# Substitutions in an antibody Fv against an IclR helix-turn-helix protein

The binder covers a surface of short strands, loops and neighbouring helices, where exposed backbone lies beside nonpolar side chains. This surface belongs to an IclR helix-turn-helix domain-containing protein from Actinomadura.

Target sequence: MASEKQSMVRSLQRGLQLMNAVGEQGPVHAKQLARHTGVPLATVYHLLRTLLHDRYVVRLGDGSYVLGPALHAAHGGSTRYAVAAMDAKRCEI

Starting antibody Fv: VH: EVKLVESGGGLVKPGGSLKLSCTASGIILSRIYVSWVRQIPEKRLEWVASILASGSTSYPDSVKGRFTISRDNVRNILYLQMSSLRSEDTALYYCARGTNFGYWGQGTLVTVSS VL: DIVMTQAAFSNPVTLGTSASISCRSTKSVLSDNGVNMLYWYLQKPGQSPQLLIYQLTNRASGVPDRFSSSGSGTDFTLRISRVEAEDVGVYYCAQLYEKPYTFGGGTKLEIK

Computed backbone of the complex, before any changes:
Amino acid sequence: MASEKQSMVRSLQRGLQLMNAVGEQGPVHAKQLARHTGVPLATVYHLLRTLLHDRYVVRLGDGSYVLGPALHAAHGGSTRYAVAAMDAKRCEI
Amino acid sequence: EVKLVESGGGLVKPGGSLKLSCTASGIILSRIYVSWVRQIPEKRLEWVASILASGSTSYPDSVKGRFTISRDNVRNILYLQMSSLRSEDTALYYCARGTNFGYWGQGTLVTVSS
Amino acid sequence: DIVMTQAAFSNPVTLGTSASISCRSTKSVLSDNGVNMLYWYLQKPGQSPQLLIYQLTNRASGVPDRFSSSGSGTDFTLRISRVEAEDVGVYYCAQLYEKPYTFGGGTKLEIK
């Protein structure tokens, strides 16, 4: 890893990397997350444990992961809900 | 602007085949979870197929072996290949995106009748 | 399979009053980390379904705060305060916890 100053906090960076990967690839298993992100599988499990604790991710019945409710989408203004713009922007990249 | 448009529905005899298309714009289908969900007229909704960004697919037992979800990543089109169609497959077929089924197309009607 | 059950009709409501719509599942849809994978959709007349609430408590983008959802175990409720004419339609609950993903039969909201 780069210096502590430049890398910010490595575990936080990797946790955010995993959340982005879950949003993009989900539903996704931990092994697939490790392959996608290049983060070692053991580290992926440790980071998922933290993300699960605060409900940033959810483990489904088949063991795969999706984004959890802790990340609230920004409200789309005061428009009526006839056409809802779901989290497409978060899922695109 | 995200847009999903289903097509390819029509009248088919039992035992027949039909291929549905869902044309997407404003999103990249190869990067998201996308599903087919059907609605029996004036009745409940039923999940029928999903494809992950990785390309992995899943189906309920009611259609497994008869339906195949796939996508063309170059043209950004989702497909549902249906075979061995039965009268109970008559429904309005929607494509829906995301793990929350957060955006749905307008649907394409499939009628399976003698 | 997890069966989701709803009554076909709500009691008709007067505009501006509250409505409640119930949904029951045959099994828990609660994840290991305490998230109910319960969803609410509205199908307005002539339209495709639209997401209202995901993971029990979160409103989808653009959904007004007069919509809320609560529940525990296998019993869930969608509450609509200050019902408006545009709220007319069929409300579906769904579980997206385990495959096959399943929907309730829908509850039609009627205005007096």

All structures and binding outcomes here are computed, not measured. H: and L: mark the binder's heavy and light chains, each numbered sequentially; target residues have no prefix. Each mutant is built on and compared with the template, the best design so far.

## H:Ser56→Asp and L:Asn33→Asp

What do two new aspartates do? The mutant ranks lower. In CDR-L1, L:Asn33 hydrogen-bonds to the backbone of Leu52 and Val57. Aspartate loses both bonds, probably because its side chain lacks a donor, though its backbone bonds to Arg55. H:Asp56 in CDR-H2 only grazes Gln32, and its share of the loss is unknown.

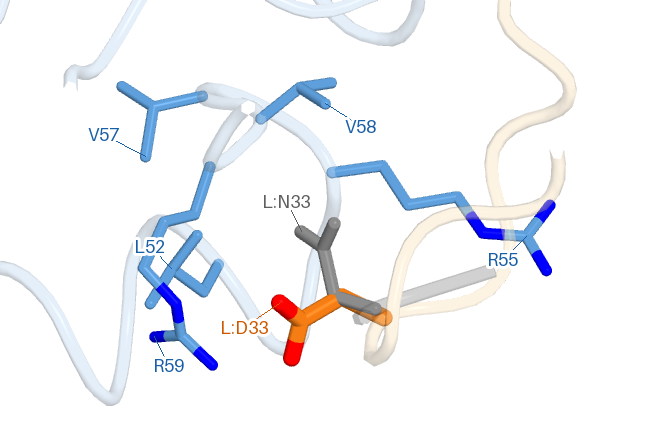
L:Asn33→Asp near Leu52, Arg55 and Val57, with the old side chain gray, the new one orange and target residues blue. Here and below, any dashes link polar atoms that lie close in one sampled model; the discussion ignores those that don't recur across predictions.

## L:Tyr101→Phe

Does this CDR-L3 hydroxyl matter? The mutant ranks about level, and the template stays. A faint contact with Leu60 disappears, while L:Tyr54 reaches His72 in a shifted pose. The hydroxyl appears dispensable.

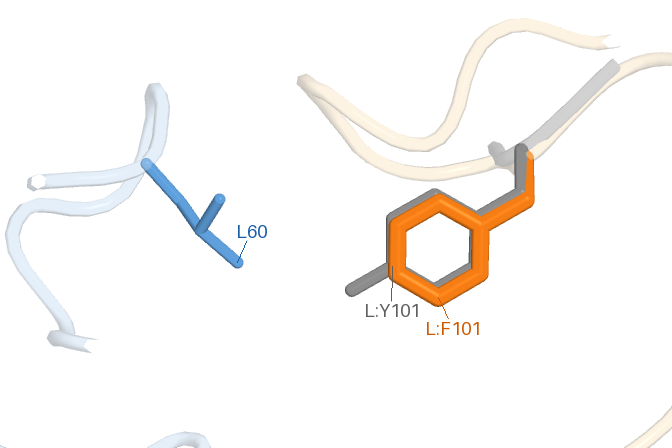
L:Tyr101→Phe beside Leu60.

## L:Tyr97→Ser

What follows from shrinking another CDR-L3 tyrosine? It scores far below the template. L:Tyr97 rests against Leu60 and Gly61 and shares a backbone hydrogen bond with Gly61. Serine merely brushes both, and L:Met37 leaves Val58. Despite new CDR-L1 contacts with Arg59, the ring seems necessary to seat this loop.

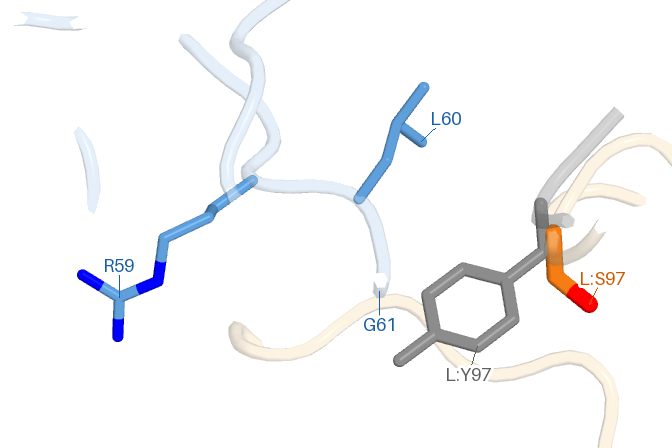
L:Tyr97→Ser with Arg59, Leu60 and Gly61.

## H:Phe101→Tyr

How does an added hydroxyl in CDR-H3 fare? The mutant ranks higher and becomes the template. Neither ring contacts the target consistently, so the benefit is presumably indirect: the pose shifts, bringing H:Ser54 against Gln32 and H:Thr99 against Gly26.

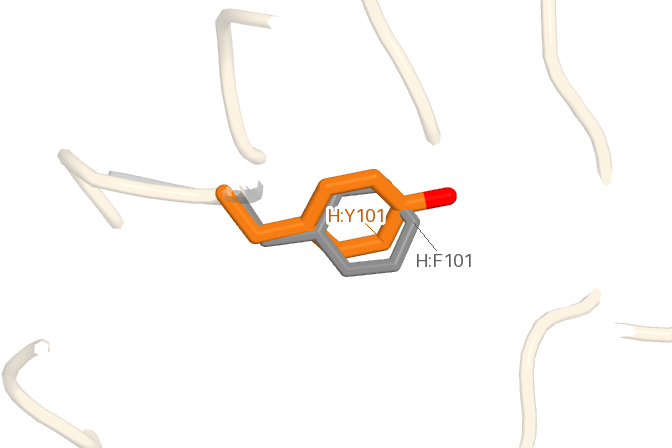
H:Phe101→Tyr, with the old binder laid onto the new pose and no target residue close enough to draw.

## L:Asn33→Val and L:Gly34→Glu

Do valine and glutamate suit CDR-L1? Together they score below the template. Valine lies against Leu52, Arg55 and Val58, and the glutamate's backbone bonds to Arg55. The bonds to the Leu52 and Val57 backbone are lost again, suggesting that extra packing cannot replace them, although the glutamate may also contribute.

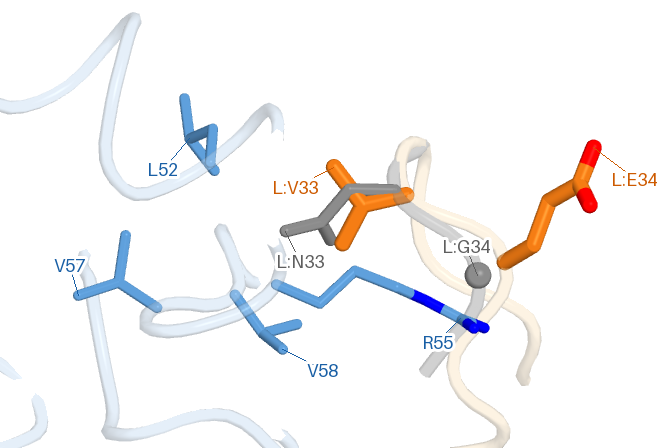
L:Asn33→Val and L:Gly34→Glu with Leu52, Arg55, Val57 and Val58.

## H:Ser54→Phe and H:Thr99→Ser

What if a CDR-H2 side chain grows while one in CDR-H3 shrinks? The rank hardly moves, and neither is kept. Phenylalanine adds Gln25, Val28 and His36 to the Gln32 contact, while H:Ser99 holds Pro27 and Val66 but loses Gly26. The effects may cancel, or both may be small.

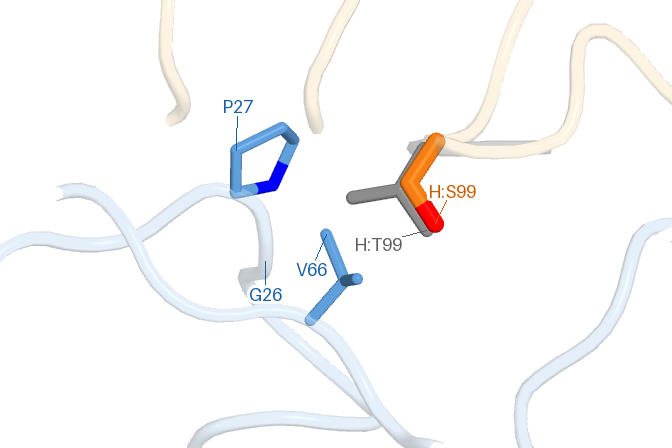
H:Thr99→Ser with Gly26, Pro27 and Val66.

## H:Thr99→Phe

And a ring at that CDR-H3 position? It scores on a par with the template, which stays. Phenylalanine trades Gly26 for Leu60 and keeps Pro27 and Val66. This nonpolar patch suits a ring, but H:Ser54 loses Gln32, perhaps offsetting any gain.

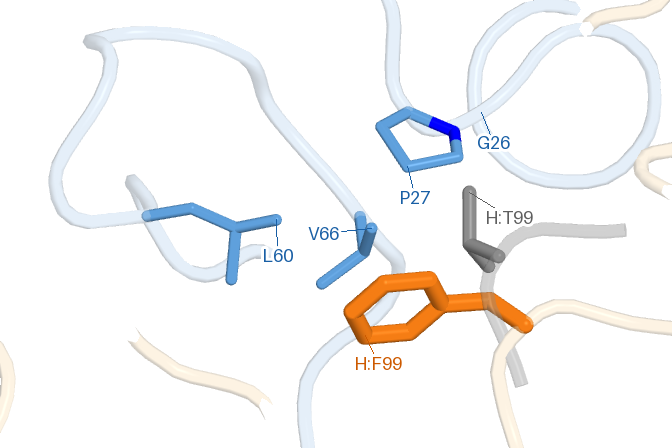
H:Thr99→Phe among Gly26, Pro27, Leu60 and Val66.

## H:Tyr33→Ile and H:Leu52→Trp

What happens when aromatic bulk moves from CDR-H1 to CDR-H2? The design ranks lower. Both original residues lean on Pro27. Isoleucine scarcely reaches it, whereas tryptophan keeps the contact and bonds to the backbone of Gln25 and Pro27. Losses elsewhere may outweigh those bonds: H:Ala53 leaves Gln25, H:Ser54 leaves Gln32, and the L:Lys99 salt bridge to Asp62 breaks.

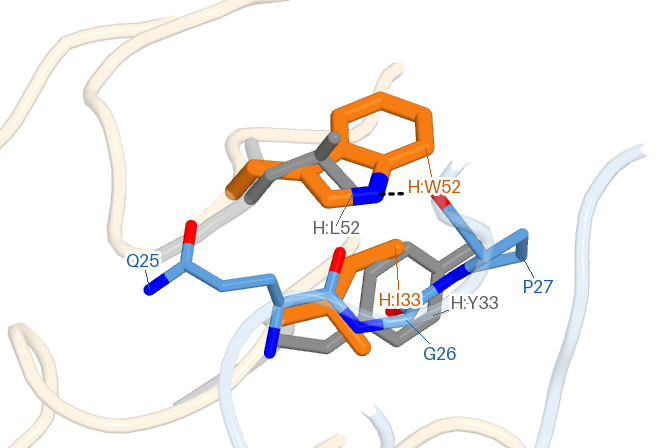
H:Leu52→Trp and H:Tyr33→Ile near Gln25, Gly26 and Pro27, with the old binder laid onto the new pose.

## H:Ser54→Thr and L:Ser31→Asp

How does replacing these two serines turn out? The mutant ranks far lower. In the template, H:Ser54 meets Gln32, and L:Ser31 in CDR-L1 skims Val58 and Arg59. The mutant cannot be placed reliably on the target, so contacts cannot explain the drop.

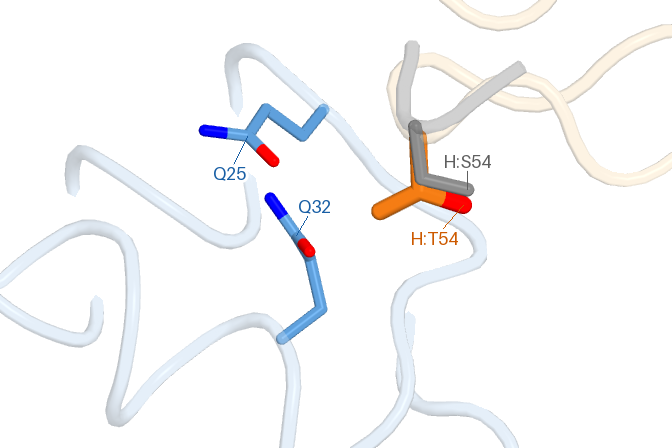
H:Ser54→Thr near Gln25 and Gln32, with the mutant laid onto the template's pose.

## H:Tyr33→Arg and H:Ser54→Pro

What do arginine and proline bring to the heavy-chain loops? This pair scores far below the template. Arginine keeps tyrosine's contact with Pro27, but proline gives up Gln32, and H:Thr99 comes away from Gly26 and Pro27. Proline's constrained backbone may distort CDR-H2, though neither substitution is isolated.

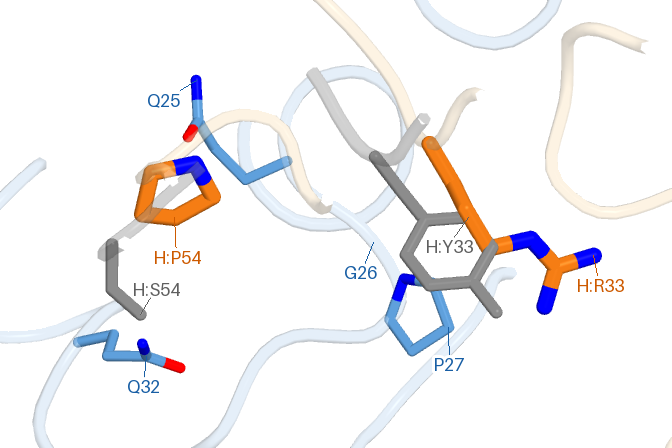
H:Tyr33→Arg and H:Ser54→Pro with Gln25, Gly26, Pro27 and Gln32.

## H:Tyr33→Arg and L:Asn58→Ile

What if the same arginine comes with isoleucine in CDR-L2? The mutant scores above the template and replaces it. Arginine still lies on Pro27, and isoleucine covers both Pro69 and His72, where the template's asparagine meets only Pro69. A nonpolar side chain plausibly suits those two rings. Meanwhile H:Thr99 exchanges packing on Gly26 and Pro27 for a bond to the Gly26 backbone, and H:Leu52 leaves Pro27. The credit belongs to the pair.

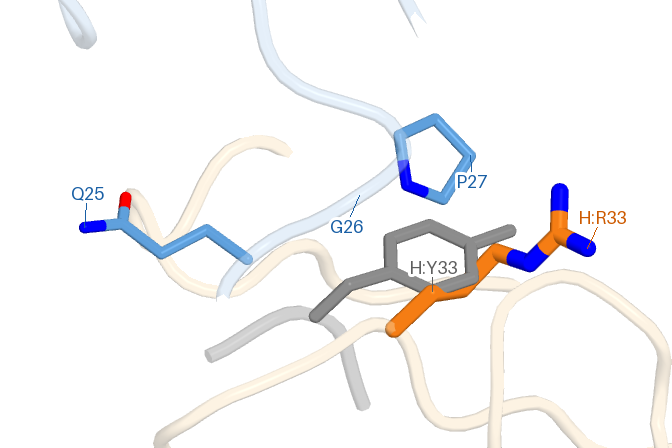
H:Tyr33→Arg beside Gln25, Gly26 and Pro27.

## L:Lys99→Tyr

How does a ring compare with a charge in CDR-L3? The two rank about equally, and lysine stays. Its salt bridge to Asp62 gives way to tyrosine packing against the same residue, so the charge pair appears replaceable.

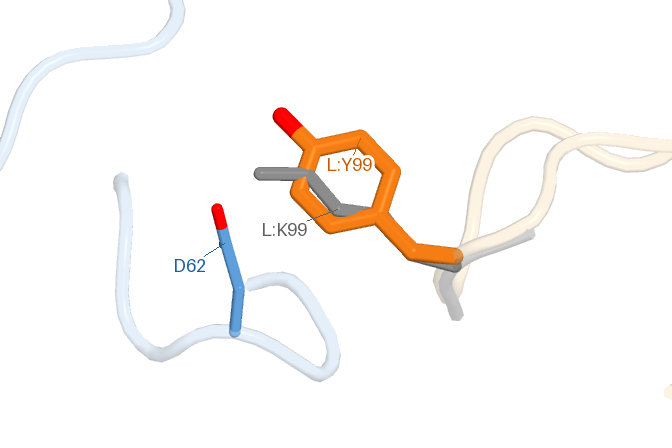
L:Lys99→Tyr beside Asp62.

## H:Gly98→Leu and L:Tyr101→Trp

What does added bulk in both CDR3 loops do? The result ranks far lower. Like glycine before it, leucine makes no lasting target contact, and tryptophan loses tyrosine's light touch on Leu60 and Asp62. CDR-H3 gains bonds to the backbone of Glu24 and Leu67 but loses the one to Gly26. Crowding within the binder is a possible cause.

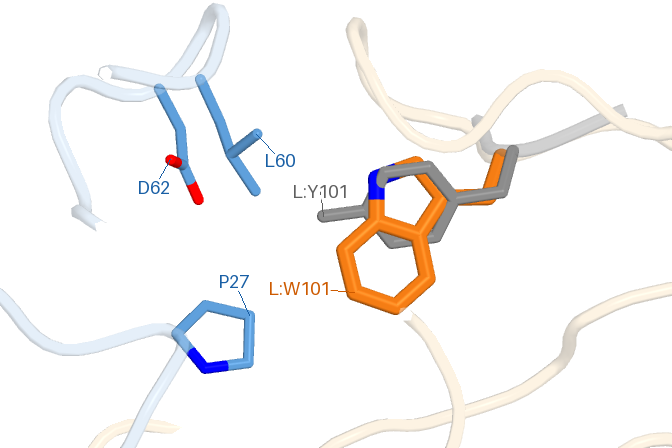
L:Tyr101→Trp with Pro27, Leu60 and Asp62.

## H:Thr99→Phe and H:Gly102→Gln

Does the CDR-H3 phenylalanine behave differently alongside glutamine? The rank is again essentially unchanged, and the template stays. The ring spans Pro27, Leu60 and Val66 at the cost of the Gly26 bond, while H:102 remains off the target. Packing gained elsewhere on Pro27 and Gly68 may balance contacts lost with Gln32 and Asp62.

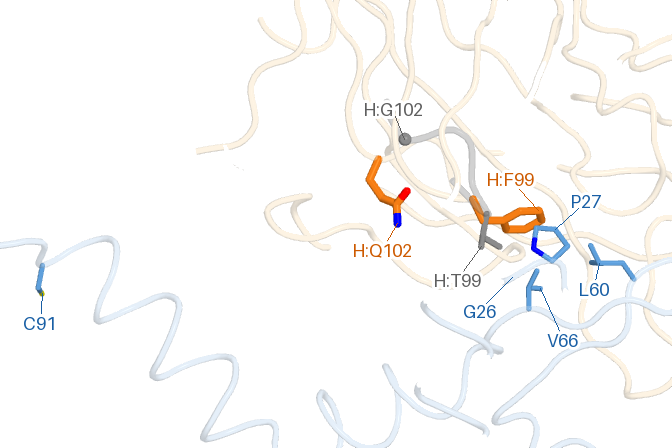
H:Thr99→Phe and H:Gly102→Gln with Gly26, Pro27, Leu60 and Val66.

## L:Tyr101→Trp

What does this tryptophan do alone? It scores far below the template, so a large drop does not require H:Leu98. The faint Leu60 and Asp62 contacts vanish, and the pose shifts. Since phenylalanine here also loses target contact without penalty, the larger ring's fit within the binder is the likelier problem.

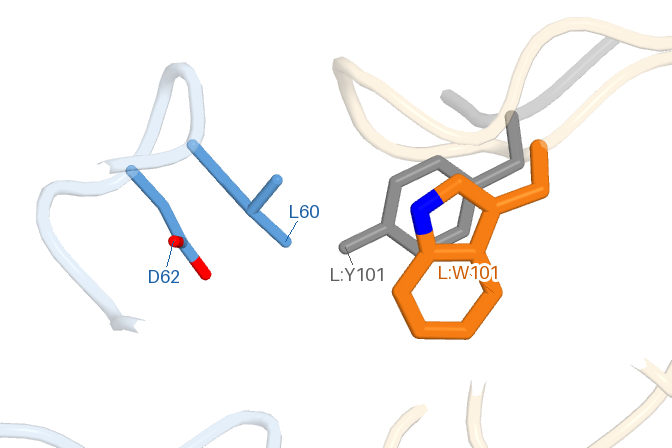
L:Tyr101→Trp beside Leu60 and Asp62.

## H:Arg33→Tyr and L:Leu96→Phe

What if tyrosine returns to CDR-H1 with a new ring in CDR-L3? The mutant roughly ties, and neither substitution is kept. Tyrosine takes over arginine's Pro27 contact, and phenylalanine also reaches Pro27, where leucine only grazes Leu60. H:Thr99 trades Gly26 and Val66 for Pro27. The tie hints that L:Ile58 matters more than H:Arg33, though phenylalanine could mask a loss.

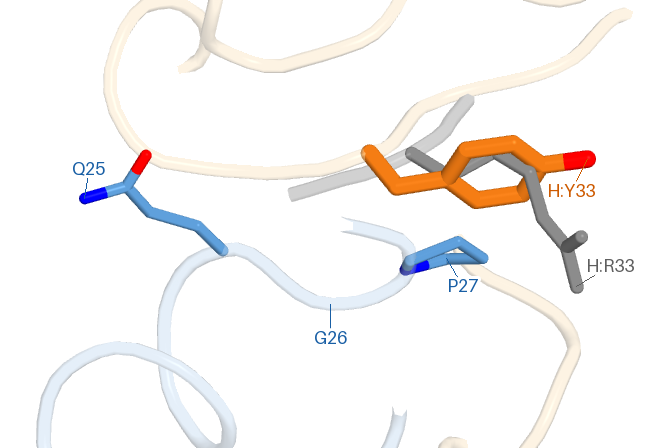
H:Arg33→Tyr beside Gln25, Gly26 and Pro27.

## L:Asn33→Leu

Can a similarly sized nonpolar residue replace the CDR-L1 asparagine? The mutant ranks far lower. No dependable pose emerges, so its contacts are unknown. Leucine's side chain cannot hydrogen-bond to the Leu52 and Val57 backbone, and the aspartate and valine mutants likewise suggest a need for the amide.

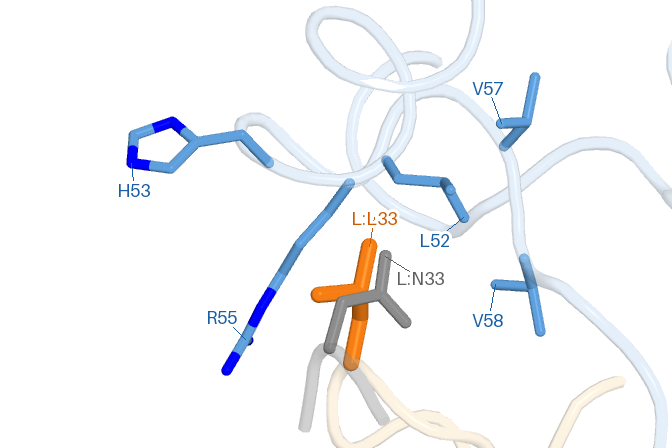
L:Asn33→Leu with Leu52, Arg55, Val57 and Val58.

## H:Tyr33→Arg, H:Phe101→Tyr and L:Asn58→Ile together

The best design carries these three substitutions. It ranks far above the start, and its interface is predicted with confidence.

Final sequence: VH: EVKLVESGGGLVKPGGSLKLSCTASGIILSRIRVSWVRQIPEKRLEWVASILASGSTSYPDSVKGRFTISRDNVRNILYLQMSSLRSEDTALYYCARGTNYGYWGQGTLVTVSS VL: DIVMTQAAFSNPVTLGTSASISCRSTKSVLSDNGVNMLYWYLQKPGQSPQLLIYQLTIRASGVPDRFSSSGSGTDFTLRISRVEAEDVGVYYCAQLYEKPYTFGGGTKLEIK

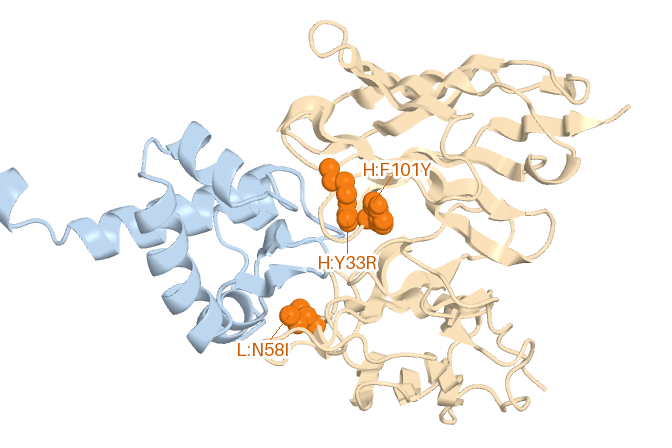
The final complex, with the target pale blue, the binder pale orange and side chains that differ from the start as orange spheres.

## What this target wants from a binder

The predictions favor two light-chain anchors: an amide at L:33 to bond with the backbone of Leu52 and Val57, and tyrosine at L:97 over Leu60 and Gly61. Around them, L:Asp32 pairs with Arg59, while L:Val35 and L:Met37 supply nonpolar packing, though alternatives to these three are untested.

They also favor tyrosine at H:101, apparently indirectly, and isoleucine at L:58 against Pro69 and His72, together with arginine at H:33 on Pro27. H:99 and L:99 tolerate other side chains without evident gain.

The predictions argue against replacing L:Asn33, shrinking L:Tyr97 or putting tryptophan at L:101. The pairs containing H:Pro54, H:Thr54 with L:Asp31, or H:Ile33 with H:Trp52 also merit avoidance. On this surface, added contacts alone do not reliably improve predicted binding.